Q: How does a small protein grip a surface where greasy side chains lie among lysines, an arginine and loops of exposed backbone? That is the problem posed by this site on a DUF4334 domain-containing protein from Actinomycetes.

The target sequence is: MTDARGTFEAFKNRDGEIPDAELDAFWALLRPAGIDFMLGEWKGGEFYTGHKANGFMKKLNWFGKTFVSASEAKPLVCLDADGNKFSNTEAMGGEASLWLEEFRGEVTASMVYDGRPVHDHFKVVDDNAVIGIMNGKGALDLSSGTPRHLYFYLERI

The starting minibinder is: MTLKEKLDELAANPDYTELQLATAQINAIRDFPEAEDMTGEQLEELVEAAIAKFRRRQRARRRR

Folding the sequences together gives this model.
């Protein structure tokens, strides 16, 4: 295995669909994130795994997430027609907050949406990037017979 | 009400921008149990058909 940054870049540049199992194997090697680590502004992207929600963030003109504090988290910072950032509070029924939550046997920084029972879990690639996994009731793609998570990433601005 | 009917209803809103329509469509997909069993291809087909209707209506409104 290359270092975490190299593997992350390879996934970002993948031509075609990434199998969930490859992202799960990478996730397992990463260290948990702290809440203070997550604070700041982040540019976001999707990993294309064939999840039914892939492409939705592009339709929203999603830019990224901004975490001002644990109680003030903006999950859907989007760009308007003029290229100006705004916090989209309608797509998920509000904004969000940050918590420490157990996921896959590890406690890590997680974001809980205000208006949906949806949680994003984060693990650290390096000082400037995290992998995110979206979880929760209604957040899983059930169309293939096994539940599938949505995978995304954030890069510090 | 079906998901298709809901998406068509949203596309008929004269006050939406395309971004507001996209936001509303994503919320509808998450709210309708019918969508739970649909594939991404099935959902994309419905969404794009509704967007096409929306764009035709917006062009017609600009001519007034």
């Amino acid at each position: 295995m290359t270092d975490a940054r190299g593997t992350f870049e390879a996934f970002k540049n993948r031509d075609g669909e990434i199998p969930d199992a490859e992202l799960d194997a990478f996730w397992a090697l990463l260290r948990p994130a702290g809440i203070d680590f997550m604070l700041g502004e982040w540019k976001g992207g999707e990993f294309y795994t064939g999840h039914k929600a892939n492409g939705f963030m592009k339709k929203l003109n999603w830019f990224g997430k901004t975490f001002v504090s644990a109680s003030e988290a903006k999950p859907l910072v989007c760009l308007d027609a003029d290229g100006n950032k705004f916090s989209n509070t309608e797509a998920m029924g509000g904004e969000a907050s940050l918590w420490l939550e157990e996921f896959r046997g590890e406690v890590t920084a997680s974001m809980v949406y205000d208006g949906r029972p949806v949680h994003d879990h984060f693990k650290v690639v390096d000082d400037n990037a995290v992998i995110g996994i979206m979880n929760g009731k209604g957040a899983l793609d059930l169309s293939s017979g096994t539940p599938r998570h949505l995978y995304f990433y954030l890069e510090r601005i | 009400m079906t998901l298709k009917e809901k998406l068509d209803e949203l596309a008929a809103n004269p006050d939406y921008t395309e971004l507001q329509l996209a936001t509303a469509q994503i919320n509808a997909i998450r709210d309708f149990p019918e969508a739970e069993d649909m594939t991404g291809e099935q959902l994309e087909e419905l969404v794009e058909a509704a967007i096409a209707k929306f764009r035709r209506r917006q062009r017609a409104r600009r001519r007034r």

A: It has to cover the nonpolar groups without leaving polar ones buried and unpaired. All structures and binding effects here are predictions, not measurements.

At the start, the binder's second helix runs along the site, with I26 and I29 against target F56 and D31 paired with target R116. The third and fourth helices reach target K52 and K59. Each step mutates the parent, the best design so far, and is judged against it.

Q: The first step is T39Y, in the loop before the fourth helix. What happens?

A: The variant is expected to be a weaker binder, so the parent stays. T39 only grazes target K52 and S143. With tyrosine there is no reliable model of the complex, which leaves the cause open.

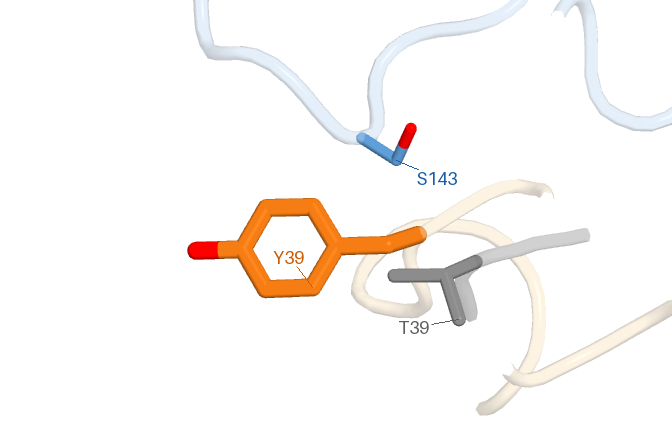
T39Y beside target S143, with the old side chain gray, the new one orange and the target blue. Throughout, dashed lines are the polar contacts of just the one model drawn; a bond that most other predictions lack is treated as absent in the text.

Q: What about N27R/D31R/G40L?

A: A weaker binder is expected here too. In the parent, N27 hydrogen-bonds to target R116 and the E90 backbone, D31 forms a salt bridge with R116, and G40, in the fourth helix, brushes target K52. The variant cannot be placed with confidence. New positive charges beside R116 may repel it, though the mutations cannot be judged separately.

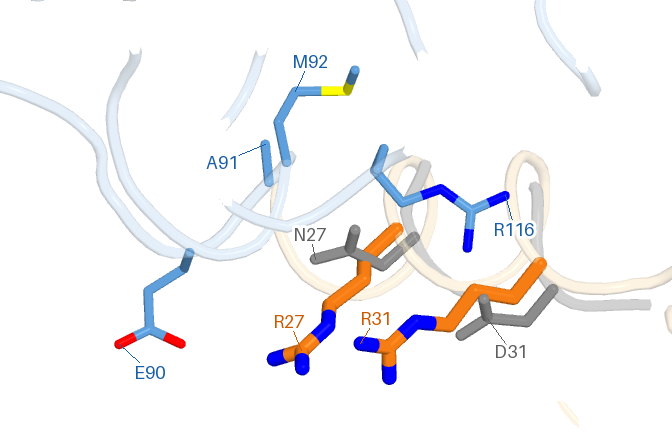
N27R and D31R near target E90, A91, M92 and R116.

Q: How does L19Q/L46I fare?

A: It is expected to be a much stronger binder and becomes the parent. L19, in the second helix, rests against target L60 and F86. Glutamine keeps that packing and adds hydrogen bonds to the backbone of target L60 and L79. Binder L43 also shifts from target K52 to F56. Position 46, in the fourth helix, has no lasting target contact before or after, so the new amide is the likelier cause, although both mutations arrive together.

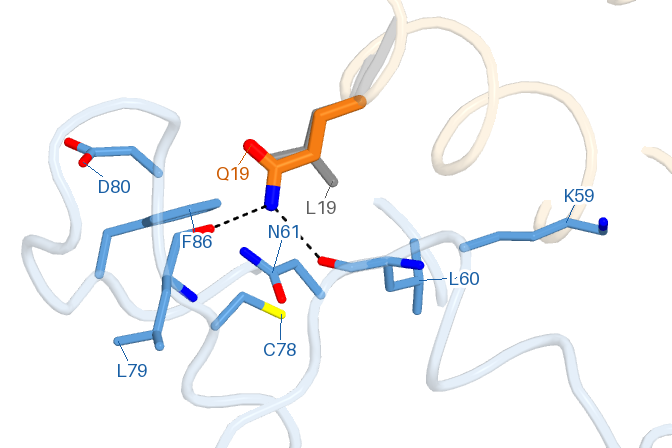
L19Q among target residues including L60, L79 and F86.

Q: What does T23H do in the second helix?

A: The expectation is a much weaker binder. T23 hydrogen-bonds to target N88 and nestles against E90 and A91. The variant has no dependable bound structure, but a ring may simply be too large for a spot that suits threonine.

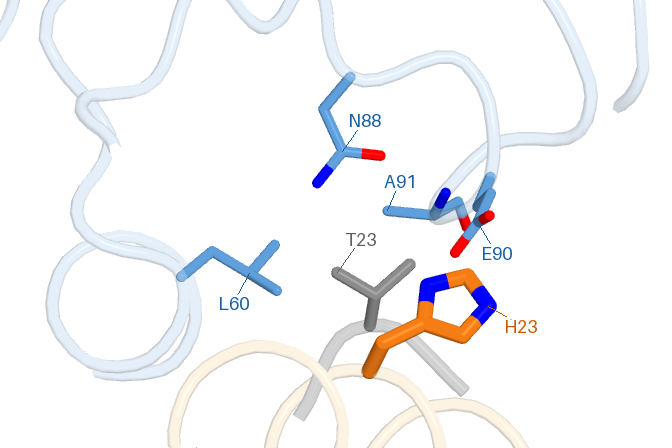
T23H with target L60, N88, E90 and A91.

Q: And I26L/L43V/E48Y?

A: This is also expected to be a far weaker binder, and it is dropped. The parent's I26 covers target F56 and L60, L43 meets F56, and E48 pairs with target K59. How the variant sits is uncertain. Reshaped packing around F56 and the loss of the acid could both contribute.

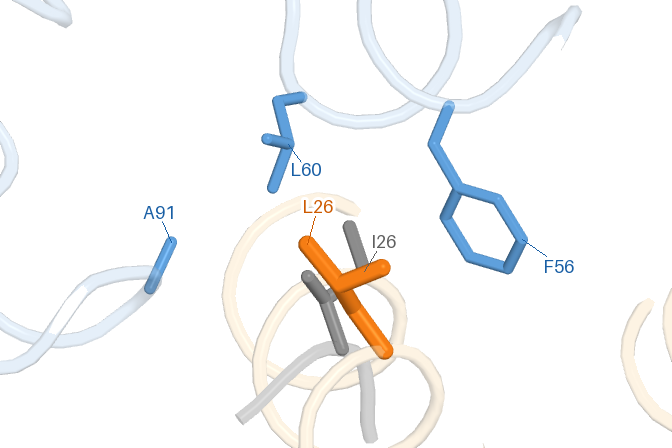
I26L with target F56, L60 and A91.

Q: What follows from D31V alone?

A: It is expected to make a much weaker binder. The salt bridge to target R116 disappears, valine finds no lasting contact, and the backbone of binder N27 loses its hydrogen bond to R116. This suggests that the aspartate both offsets the arginine's charge and holds it where its neighbour can reach it.

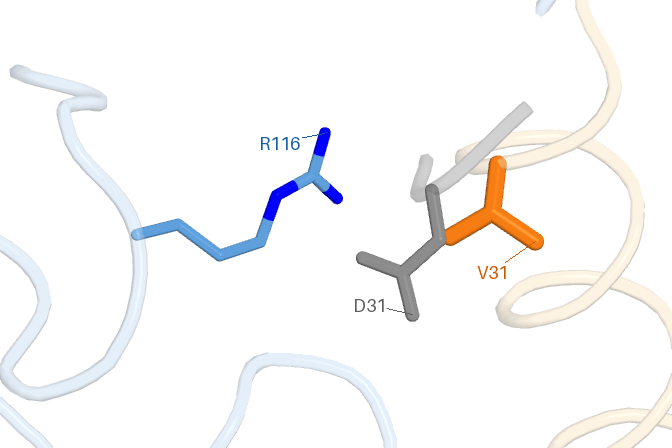
D31V beside target R116.

Q: How about T23V/I26Y/N27E, all in the second helix?

A: A far weaker binder is expected, with no trustworthy placement on the target. Valine lacks the hydroxyl that T23 offers target N88, tyrosine adds bulk where I26 meets target F56 and L60, and glutamate cannot donate hydrogen bonds to the target backbone as N27 can. Any of these might be responsible.

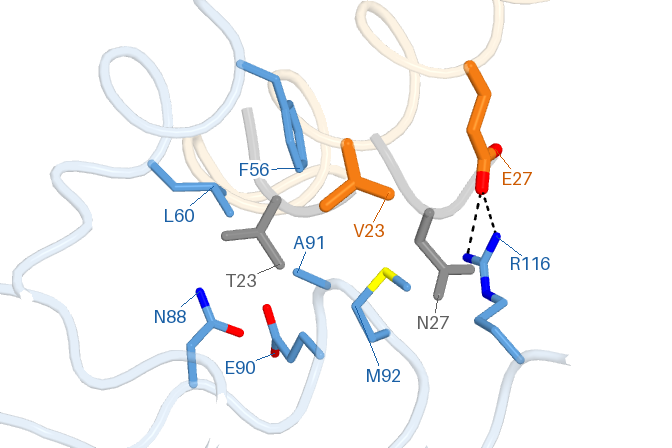
T23V and N27E near target N88, E90, A91 and R116.

Q: What is the effect of E36Y, in the third helix?

A: The result is expected to be a stronger binder, and it is the new parent. Glutamate lies against target L142, whereas tyrosine lies against K137 and G138, and the residue's backbone still bonds to target K52. Binder R30 gains a hydrogen bond to the target G138 backbone, while V47 loses touch with target K59. The flat ring plausibly covers this loop better than a flexible acid does.

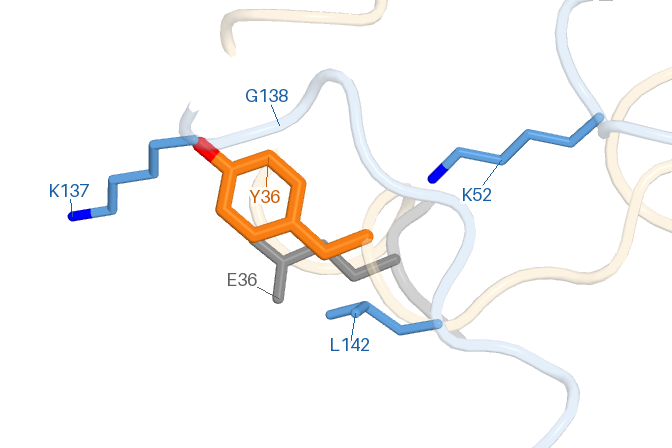
E36Y with target K52, K137, G138 and L142.

Q: Where does R30F/E44R/E48D lead?

A: To a design expected to be a stronger binder, so all three mutations carry forward. In the second helix, F30 gives up arginine's hydrogen bond to target G138 but keeps contact with M92 and R116 and presses against V118 and G138. In the fourth, R44 newly skims target H51, K52 and N54, and D48 preserves the salt bridge to K59.

Binder V47 now meets target F56 and K59, and I51 also reaches K59, though Y36 loses its backbone bond to target K52. A neutral ring may suit the partly greasy patch beside R116 better than another positive charge, but no single mutation can take the credit.

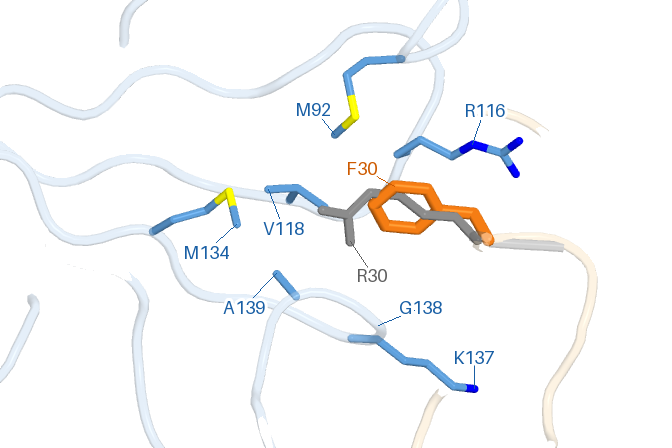
R30F among target residues including M92, R116, V118 and G138.

Q: What comes of N27E/F30A?

A: The pair is expected to give a weaker binder. E27 still touches target A91 but loses the hydrogen bonds to R116 and to the backbone of E90 and A91. Alanine retains target R116 and lets go of M92, V118 and G138. Both polar bonding and nonpolar cover shrink, and either could explain the result.

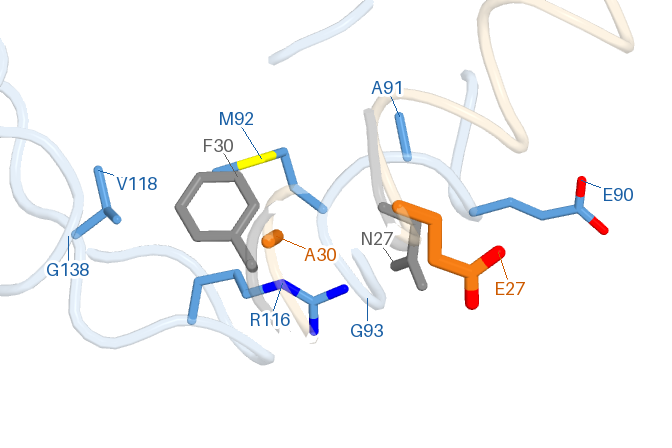
N27E and F30A near target E90, A91, M92, R116 and V118.

Q: And I26E/F30I/A35L?

A: That variant is expected to be a much weaker binder. None of the mutated positions keeps a steady contact: 26 leaves target F56 and L60, 30 leaves the patch around target M92, and 35, in the third helix, loses its backbone bond to target K52. Binder N27, Y36 and T39 lose contacts too. A charge facing the greasy F56 and L60 is a plausible trigger, though it is not isolated.

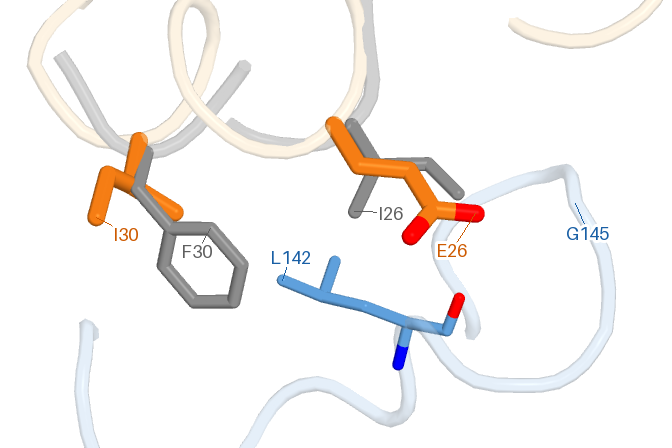
F30I and I26E, with the old binder laid onto the new pose, near target L142 and G145.

Q: What does D48W do?

A: It is expected to yield a weaker binder. Tryptophan leans on target K59 where aspartate forms a salt bridge, and binder V47 loses its contact with that lysine. The larger surface apparently does not repay the lost charge pairing.

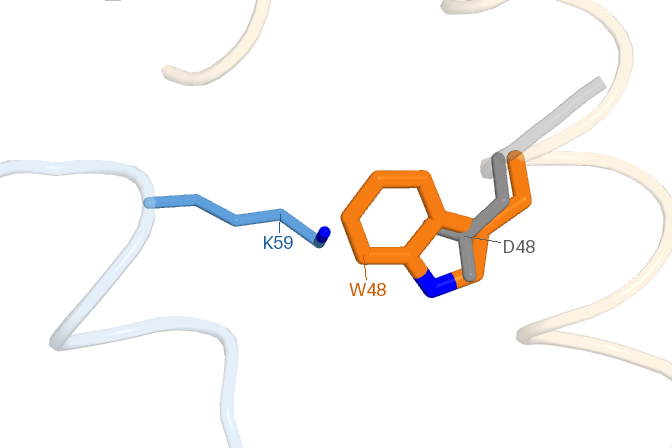
D48W beside target K59.

Q: How does D31Q/Y36N/L43W compare with the parent?

A: It is expected to be the weaker binder of the two. Q31 loses the salt bridge to target R116, and N36 only grazes the loop that tyrosine covers. W43 keeps target F56 and adds K52, but binder N27 loses hydrogen bonds to target A91 and R116. The pattern resembles D31V, so the missing acid is probably part of the cause.

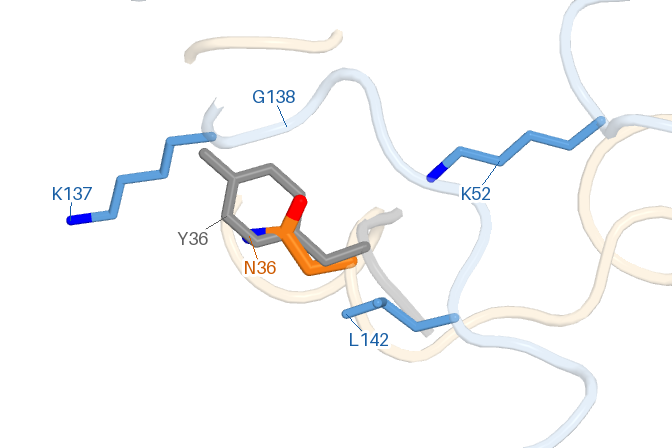
Y36N with target K52, K137, G138 and L142.

Q: What about M38L/A50V?

A: A much weaker binder is expected. Loop residue 38 only brushes the target as either methionine or leucine, and position 50, in the fourth helix, has no steady contact in either form. Binder I26 even gains a contact with target A91. The contacts do not explain this result.

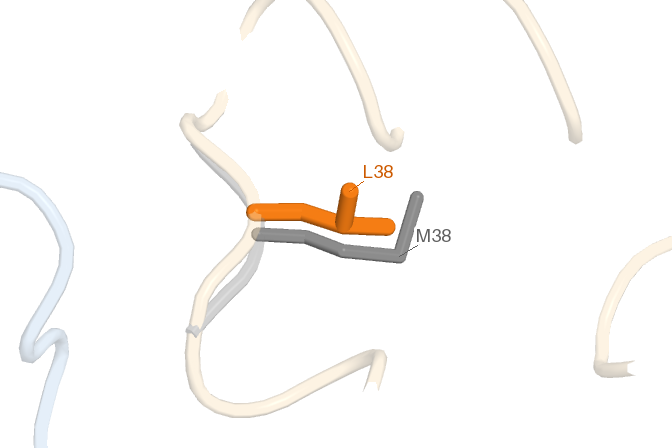
M38L, with no target residue close enough to be drawn.

Q: How does T23H behave on the present parent?

A: Once again it is expected to make a far weaker binder. Here histidine keeps the hydrogen bond to target N88 and touches L60, F86 and E90, but threonine's contact with A91 is gone, and binder V47 parts from target F56. The larger ring may nudge the binder out of its fit, so added contacts need not help.

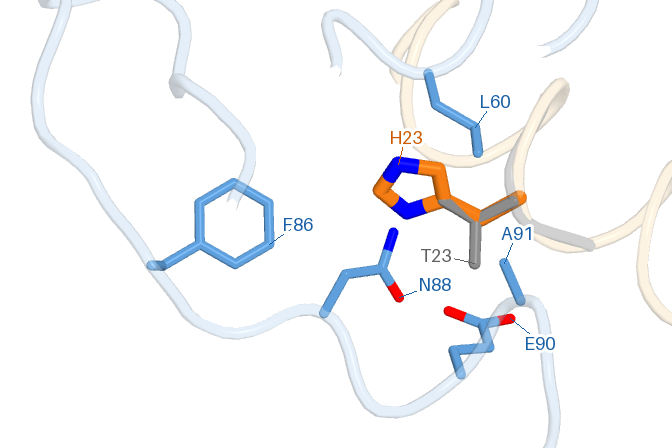
T23H with target L60, F86, N88, E90 and A91.

Q: What happens with N27L/F30M/T39R?

A: This is expected to be a weaker binder. Leucine stays against target A91 but makes none of N27's hydrogen bonds. Methionine covers target M92, R116 and G138 yet misses V118, and R39 rests on target S143 as threonine does. The losses at 27 and 30 seem the likeliest causes.

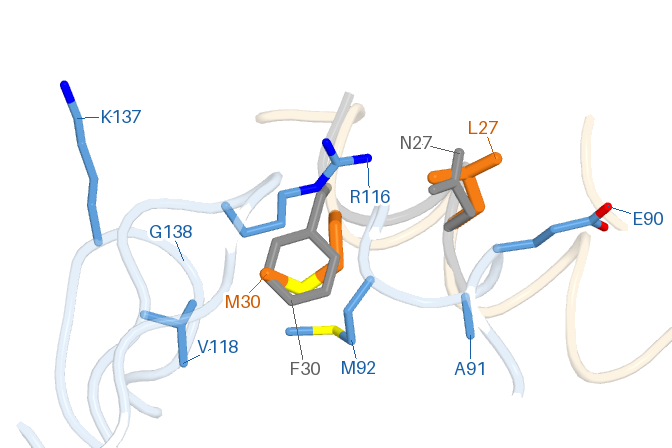
F30M and N27L near target A91, M92, R116, V118 and G138.

Q: And T39N/L43D/R44I?

A: It is expected to be a far weaker binder, so the parent stands. There, T39 meets target S143, L43 sits against target F56, and R44 skims target H51, K52 and N54. The variant's bound arrangement is unresolved. An acid beside the F56 ring is a reasonable suspect, but the other mutations may share the blame.

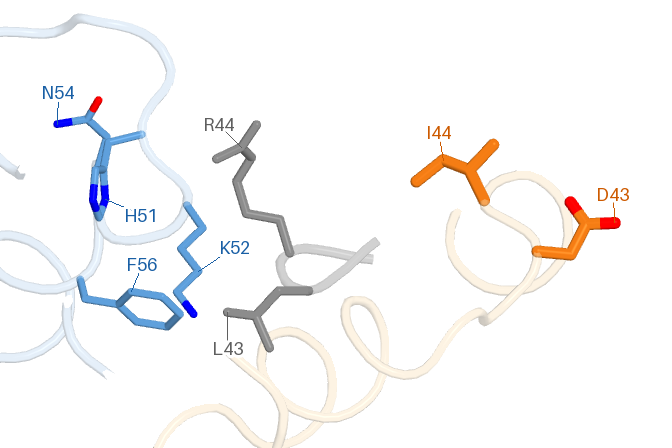
R44I and L43D, with the variant laid onto the parent's pose, near target H51, K52, N54 and F56.

Q: Which design is best overall?

A: The one carrying L19Q/R30F/E36Y/E44R/L46I/E48D. It is expected to be a much stronger binder than the start, and its interface is predicted with confidence.

Its sequence is: MTLKEKLDELAANPDYTEQQLATAQINAIFDFPEAYDMTGEQLREIVDAAIAKFRRRQRARRRR

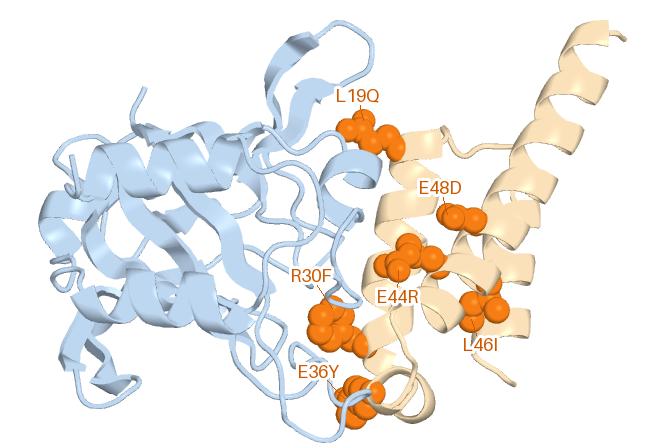
The whole final complex, with the target pale blue, the binder pale orange and side chains that differ from the start as orange spheres.

Q: What does this target want from a binder?

A: The predictions favor a second helix that mixes precise polar groups with nonpolar cover. The polar set is an amide at 19 for the backbone of target L60 and L79, a small hydroxyl side chain at 23 for N88, an amide at 27 for E90, A91 and R116, and an acid at 31 for R116. Aliphatic side chains at binder 26, 29, 43 and 47 surround target F56. Aromatic rings at 30 and 36 cover the target patch from M92 and V118 to K137 and G138, and an acid at 48 pairs with target K59.

Single mutations give the clearest support for threonine at 23, tyrosine at 36 and the acids at 31 and 48, and they argue against histidine at 23 and tyrosine at 39. Combined mutations suggest, less firmly, avoiding charges that face target F56, replacements for binder N27 or F30, and the pair M38L/A50V.